Target, the adipocyte fatty acid-binding protein of Pygoscelis papua: MCDQFVGTWKFLSSENFEDYMKELGVGFATRKMAGVAKPNVTISINGDVITIKTESTFKNTEVSFRLGEEFDETTADDRKTKNVITLDNGILNQVQKWDGKETVIKRKVMDGNLVVECTMNTVTSKRVYERA

Starting binder, a nanobody: EVQLVESGGGLVKPGGSLRLSCAASGFTGSRDVMAWFRQAPGKEREFVSAINTGGNTIYADSVKGRFTISRDNAKNSLYLQMNSLRAEDTAVYYCARTGKHSESPGFYGFIYWGQGTLVTVSS

A model of the two together, with the target as the first chain:
Amino acid sequence: MCDQFVGTWKFLSSENFEDYMKELGVGFATRKMAGVAKPNVTISINGDVITIKTESTFKNTEVSFRLGEEFDETTADDRKTKNVITLDNGILNQVQKWDGKETVIKRKVMDGNLVVECTMNTVTSKRVYERA
Amino acid sequence: EVQLVESGGGLVKPGGSLRLSCAASGFTGSRDVMAWFRQAPGKEREFVSAINTGGNTIYADSVKGRFTISRDNAKNSLYLQMNSLRAEDTAVYYCARTGKHSESPGFYGFIYWGQGTLVTVSS
């Protein structure tokens, strides 16, 4: 059930995000700047459409999608990607593909926090947000 | 040709202040991010602060509350006011600016860099 994700989530902590961005191919200086960003995440539902909005000082992104239906996203680091997001046992599982590559983004609510785990190859990042 | 030139570095005692400037030339008005990075001897270059065309700022935790970034869009200039300086602030400070890549419109990358200006805080 996706209702648990709804709301505004304030950045709390990050683990290994710079290494994840390096694995994605993000340049050194951009990784250093992005590593200090403390974005907010807002998740909303309107019917069967889910919207995830990420807001930071230098880049805002927003996607709207239906579960299981492929959609396009241009990421904050300017990759043009194809995405499918499914809900598996309370976890929003996003498979993001571009140029023959793939990263997996998992979102779950744990202990009242939004936990976002991103994996590229063998590199996993964990970012945690608390309810605003 | 795009150029970034830093100035204002020097020797200062702990607790002191310095103001760095970066003059940019060869740019025409579009959205950008300008930033300060620094590199201490034997250390990896690290992010200090950034400011976009609209005046929104971000600071590394190590300098927050002590350093203030600003820009003058009409003069194409970037500034860093550094207060309450500490020995660990000793580094070469670099001005950087984003640019567009021809293959990826809208991509932000720090592709323009100055030569650096040395700040020494003697302990």

The site combines a helical stretch of the target (F28, A29, T30, K32, M33 and V36) with its loop residues A37, K38, S56 to K59 and A76, and its strand residue D78. Initially, the nanobody's framework and its CDR3 residue F110 cover the helix, while its V33, A50, N52 and I58 surround target F58.

Numbering is sequential along each chain, with no antibody scheme, and residues below are the binder's unless marked as the target's. All structures, gains, losses and ties described here are computed, not measured. Each round modifies the incumbent, the best design so far.

## Round 1

Problem: What does P105→R + F110→N do to the starting design?

Solution: It is predicted to weaken binding. In CDR3, R105 gains a backbone hydrogen bond to target K59 and touches target N60, but N110 gives up the phenylalanine's contacts with target A29 and M33, and the binder shifts. Losing that hydrophobic cover probably outweighs the new contacts.

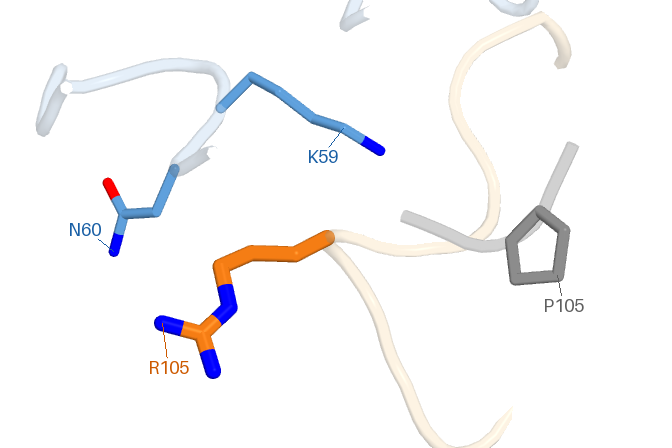
P105→R beside target K59 and N60, with the old side chain gray, the new one orange and target residues blue. Only one of the repeated predictions is pictured each time, with dashes for its possible hydrogen bonds; the description keeps to bonds found in a majority of the models.

## Round 2

Problem: How does A50→R + F107→A + F110→V fare?

Solution: It brings a large predicted loss. Previously A50 meets target F58, F107 meets target D77, and F110 covers target A29 and M33. The variant cannot be placed reliably, so crowding by arginine and the removal of two aromatic rings are only possible causes.

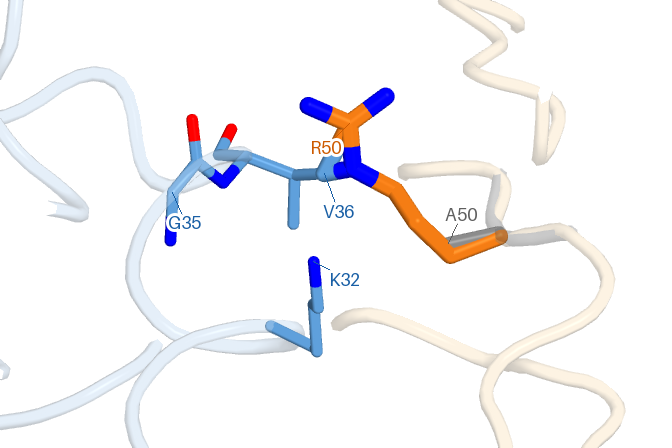
A50→R with target K32, G35 and V36.

## Round 3

Problem: What follows from two tryptophans, V33→W + N52→W?

Solution: The design ranks lower. Both original residues touch target F58. In CDR1, W33 reaches target M33, T57 and F58 and hydrogen-bonds to the last one's backbone, but W52 in CDR2 finds no steady partner. The binder moves and A50 loses target F58, suggesting that the pair is too bulky here.

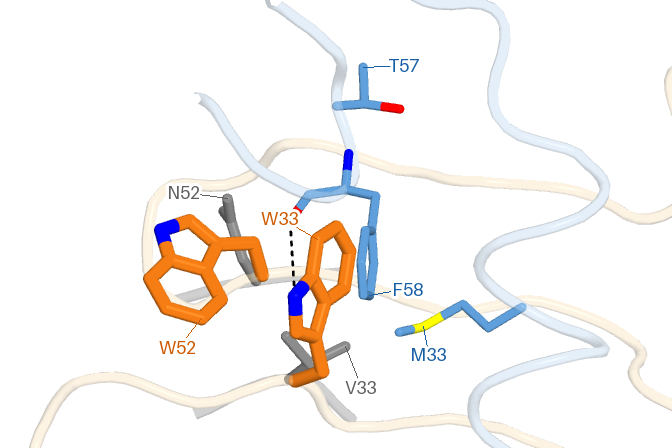
V33→W + N52→W with target M33, T57 and F58.

## Round 4

Problem: How does S104→D + P105→G + G109→D in CDR3 compare with the incumbent?

Solution: It is a better predicted binder, and all three replacements carry forward. Two previously unengaged positions find partners: D104 forms a salt bridge with target K80, and the G105 backbone hydrogen-bonds to target K59. Position 109 still only grazes target T30. F107 adds contacts with target M21, V26 and A76, perhaps because exchanging rigid proline for glycine lets the loop settle differently, though no replacement is tested alone.

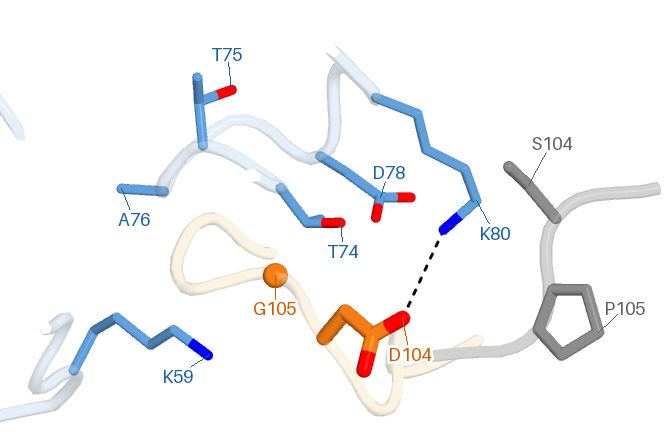
S104→D + P105→G with target residues including K59, A76, D78 and K80.

## Round 5

Problem: What is the effect of V33→I + T53→W + Y108→D?

Solution: The variant ranks far lower and has no dependable binding orientation. In the incumbent, V33 touches target F58, T53 has no steady partner, and Y108 rests against target F58 while its backbone bonds to target T30. Putting a charge in place of that ring may be costly, but this round cannot separate the three replacements.

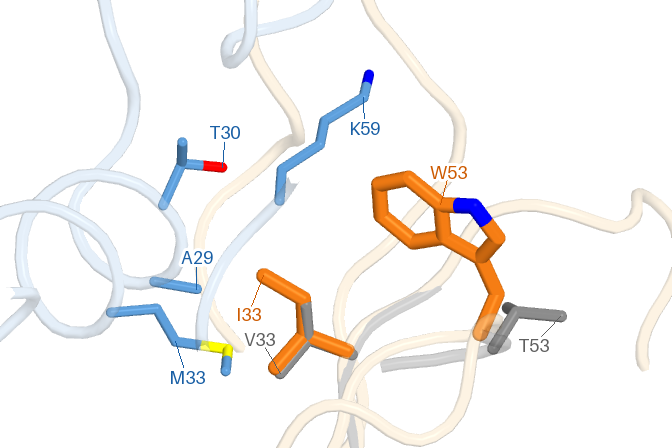
V33→I + T53→W with target A29, T30, M33 and K59.

## Round 6

Problem: Where does I58→A + F107→L rank?

Solution: Far lower than the incumbent. There, I58 lies against target V36 and F58, and F107 spreads across target M21, V26, T30, A34, A76 and D77. Both replacements shrink a hydrophobic side chain, a plausible cost, although the modelled complex is too uncertain to show new contacts.

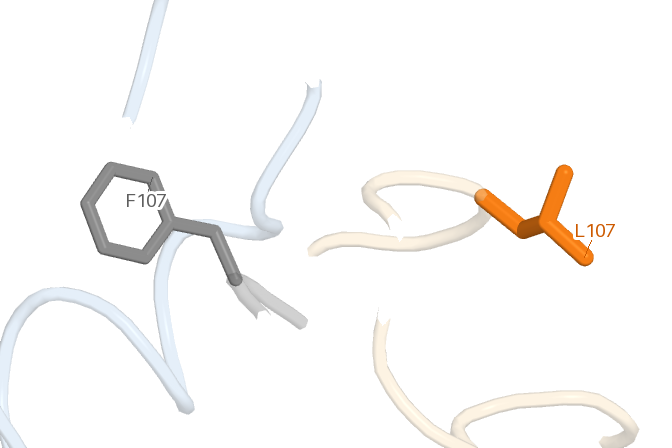
F107→L, with no target residue near enough to draw.

## Round 7

Problem: Does N52→F + F110→Y alter predicted binding?

Solution: Yes, it is predicted to destabilize the complex. F52 keeps target F58 and adds target T57, while Y110 retains target A29 and M33. However, the binder shifts, E44 loses its salt bridge to target K32, and F47 leaves target M33. The larger side chains may fit only at the framework's expense.

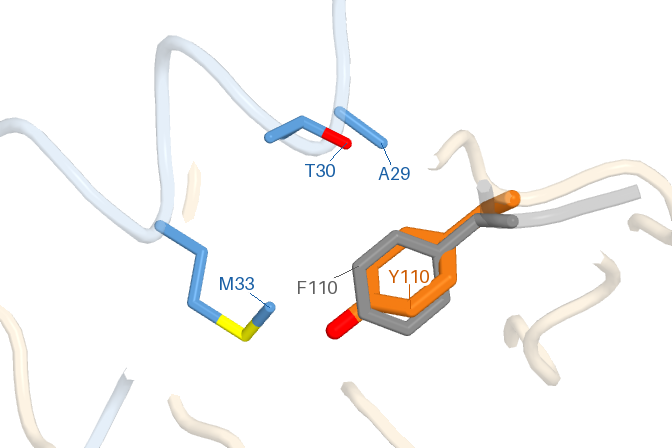
F110→Y with target A29, T30 and M33.

## Round 8

Problem: What comes of T57→Q + G105→N + G106→D?

Solution: Predicted binding is about unchanged, and the incumbent stays. Position 57 remains marginal. N105 trades the backbone bond to target K59 for one to target D78. D106, replacing a barely engaged glycine, also bonds to target D78 but brings two negative charges together. With F107 losing target M21, V26 and A76, the gains and costs may cancel.

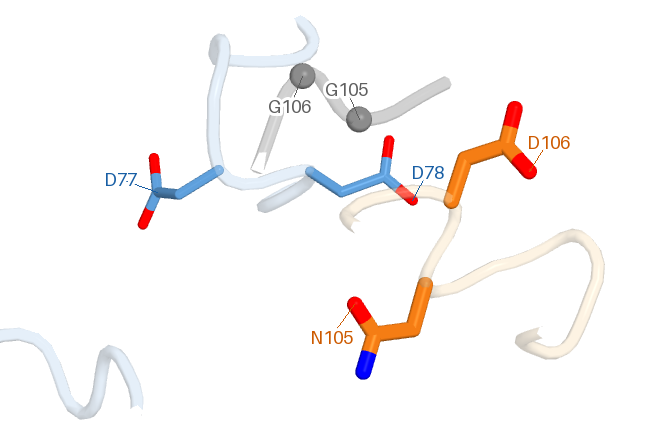
G105→N + G106→D with target D77 and D78.

## Round 9

Problem: How does the design respond to R31→K + G106→S?

Solution: It shows a predicted gain and becomes the incumbent. Neither arginine nor lysine at 31 holds a steady contact. Position 106 moves from brushing target K59 and A76 to brushing target D77 and D78, and F107 loses target M21 and T30. These contacts do not explain the gain.

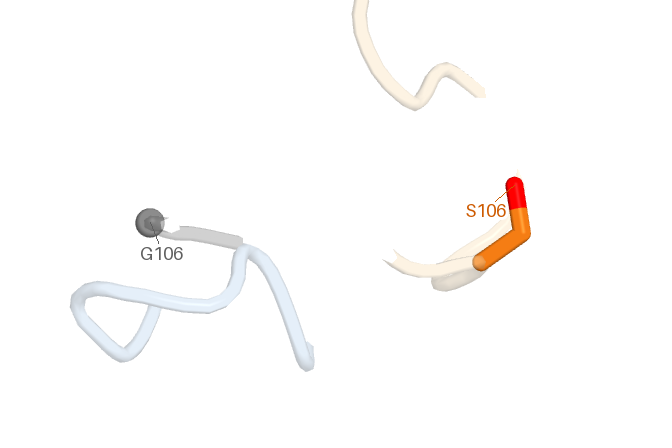
G106→S, with no target residue within drawing distance.

## Round 10

Problem: What happens with T57→S + F107→I?

Solution: The variant ranks about level and is not kept. S57 loses the threonine's backbone bond to target T57, while I107 preserves the contact with target D77 and adds target D78. S106 gains a hydrogen bond to target K59. In this setting, an aromatic ring at 107 appears dispensable.

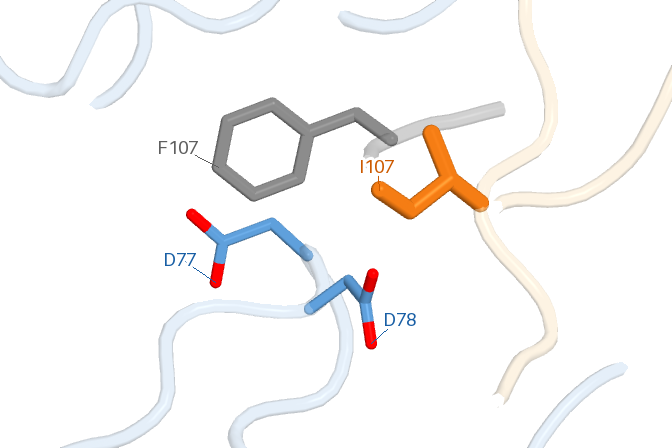
F107→I with target D77 and D78.

## Round 11

Problem: Does H101→P + D104→S move the ranking?

Solution: Hardly at all, so the incumbent remains. Neither position has a steady target contact before or after. The salt bridge that D104 makes in round 4 is already absent from this incumbent's model, which may be why its charge can go.

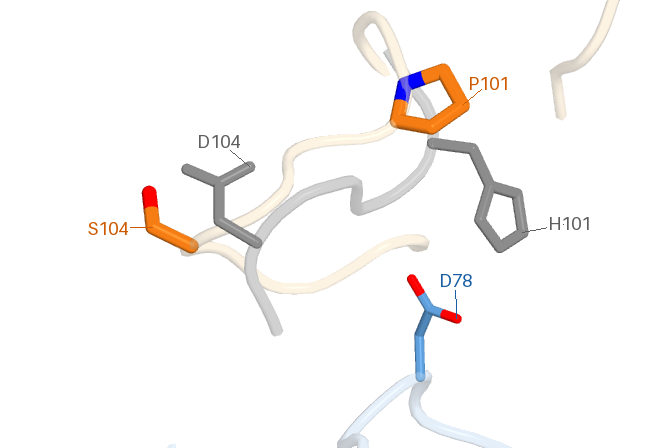
H101→P + D104→S with target D78.

## Round 12

Problem: What does T53→W + H101→A change?

Solution: The predicted effect is neutral, and neither replacement is retained. Both positions still lack steady contacts, while N52 exchanges its contact with target F58 for a hydrogen bond to the backbone of target T57. Tolerance of W53 here makes it a less likely cause of the loss in round 5.

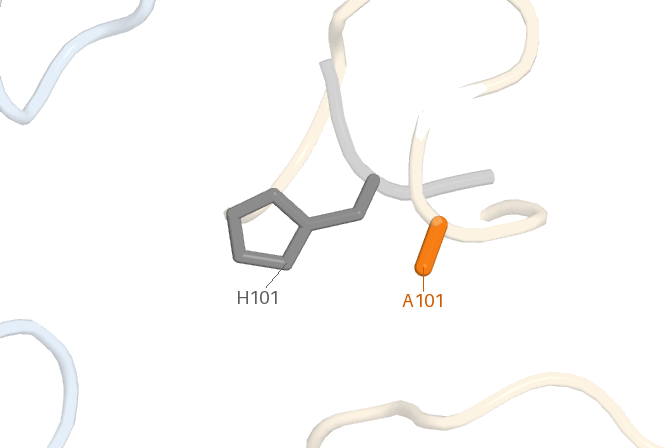
H101→A, with no target residue close enough to show.

## Round 13

Problem: How does N52→W + S106→H + F107→L perform?

Solution: It is a poorer predicted binder. W52 adds target T57, H106 hydrogen-bonds to target D78 where serine only grazes it, and position 107 moves from target D77 to target K59. Yet V33 and I58 both lose target F58. Disturbed packing around that ring may matter more than the added polar bonds.

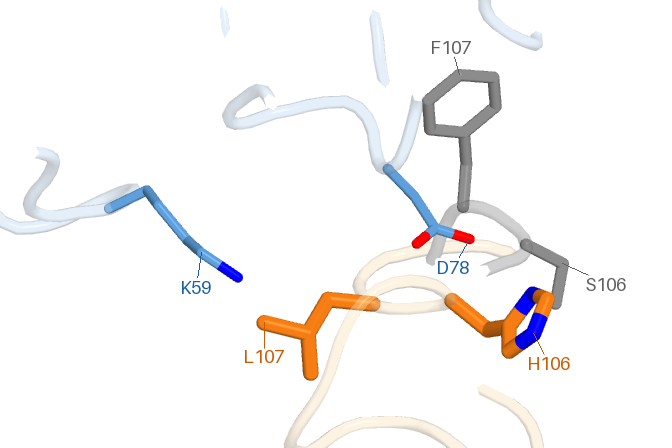
S106→H + F107→L with target K59 and D78.

## Round 14

Problem: What is the result of V33→I + I58→L?

Solution: The pair is predicted to strengthen binding slightly and is carried forward. I33, one carbon larger than valine, keeps target F58 and reaches target M33. L58 holds target V36 and F58 but releases target A37. These modest hydrophobic changes may refine the fit, though their separate contributions are unknown.

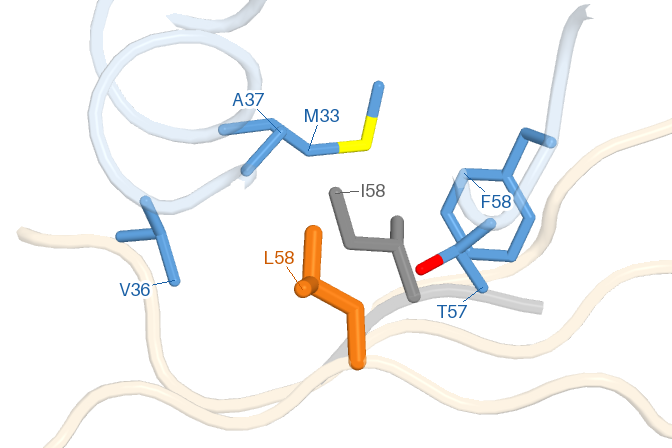
I58→L with target M33, V36, A37, T57 and F58.

## Round 15

Problem: Where does N52→W + H101→Y + D109→T leave the design?

Solution: It ranks lower than the incumbent. W52 spreads over target M33, T57 and F58, while I33, A50 and L58 all lose target F58, as though the tryptophan displaces them. Y101 also lacks the hydrogen bond to target D78 that histidine makes in this incumbent. Position 109 still only skims target T30.

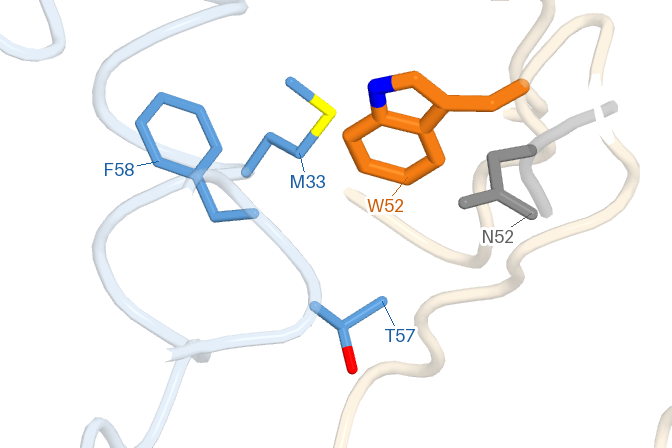
N52→W with target M33, T57 and F58.

## Round 16

Problem: How does N52→A + L58→I + Y108→D compare?

Solution: The predicted loss is large. A52 still touches target F58, and I58 regains target A37. D108 keeps the backbone bond to target T30 but loses the tyrosine's packing against target T30 and M33, and its negative charge sits near target D78. The binder shifts, breaking the salt bridge between D61 and target K38. Y108→D, shared with round 5, is the likeliest cause, although it is never tested alone.

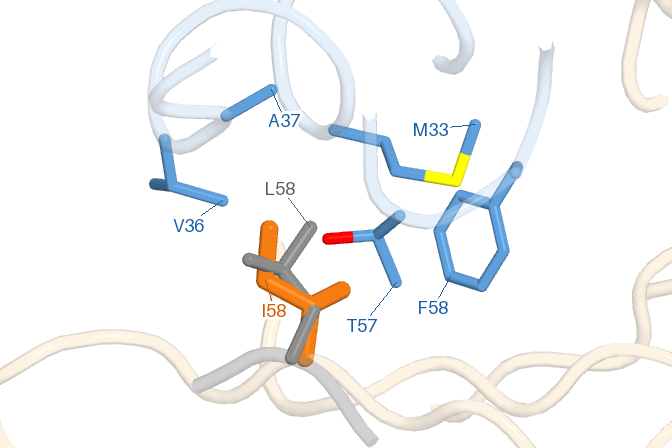
L58→I with target M33, V36, A37, T57 and F58.

## What the predictions favor

The best design comes from round 14 and carries R31→K + V33→I + I58→L + S104→D + P105→G + G106→S + G109→D. It ranks far higher than the start, with moderate confidence in its predicted interface.

Its sequence: EVQLVESGGGLVKPGGSLRLSCAASGFTGSKDIMAWFRQAPGKEREFVSAINTGGNTLYADSVKGRFTISRDNAKNSLYLQMNSLRAEDTAVYYCARTGKHSEDGSFYDFIYWGQGTLVTVSS

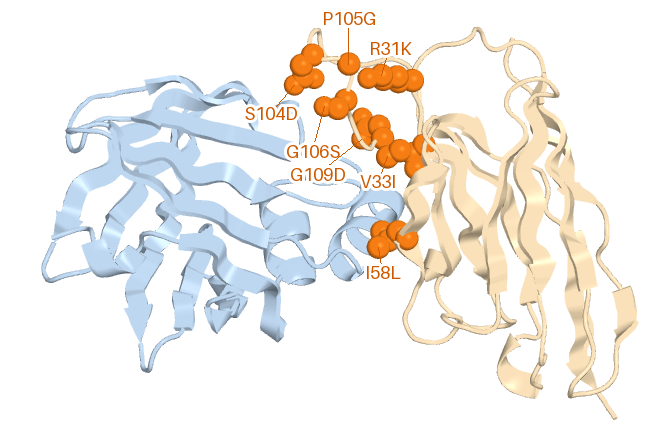
The whole final complex, with the target pale blue, the binder pale orange and side chains that differ from the start as orange spheres.

The predictions favor hydrophobic cover on the target's helix. F37, F47 and W113 in the framework and Y108 and F110 in CDR3 supply aromatic surfaces for target A29, T30, M33 and V36. Alongside them, R45 leans on target F28, and acidic E44 and D61 pair with target K32 and K38.

Around target F58, they favor side chains of modest size: aliphatic I33 and L58, small A50, and asparagines at 52 and 56. Positions 53, 57, 101 and 104 to 107 tolerate some variation, although H101 bonds to target D78 in the final model.

Every variant with a large aromatic at 52, aspartate at 108 or a replacement for F110 ranks lower, always in company with other changes. The predictions therefore favor avoiding those choices and preserving the packing on the target's helix and F58 ahead of adding contacts elsewhere.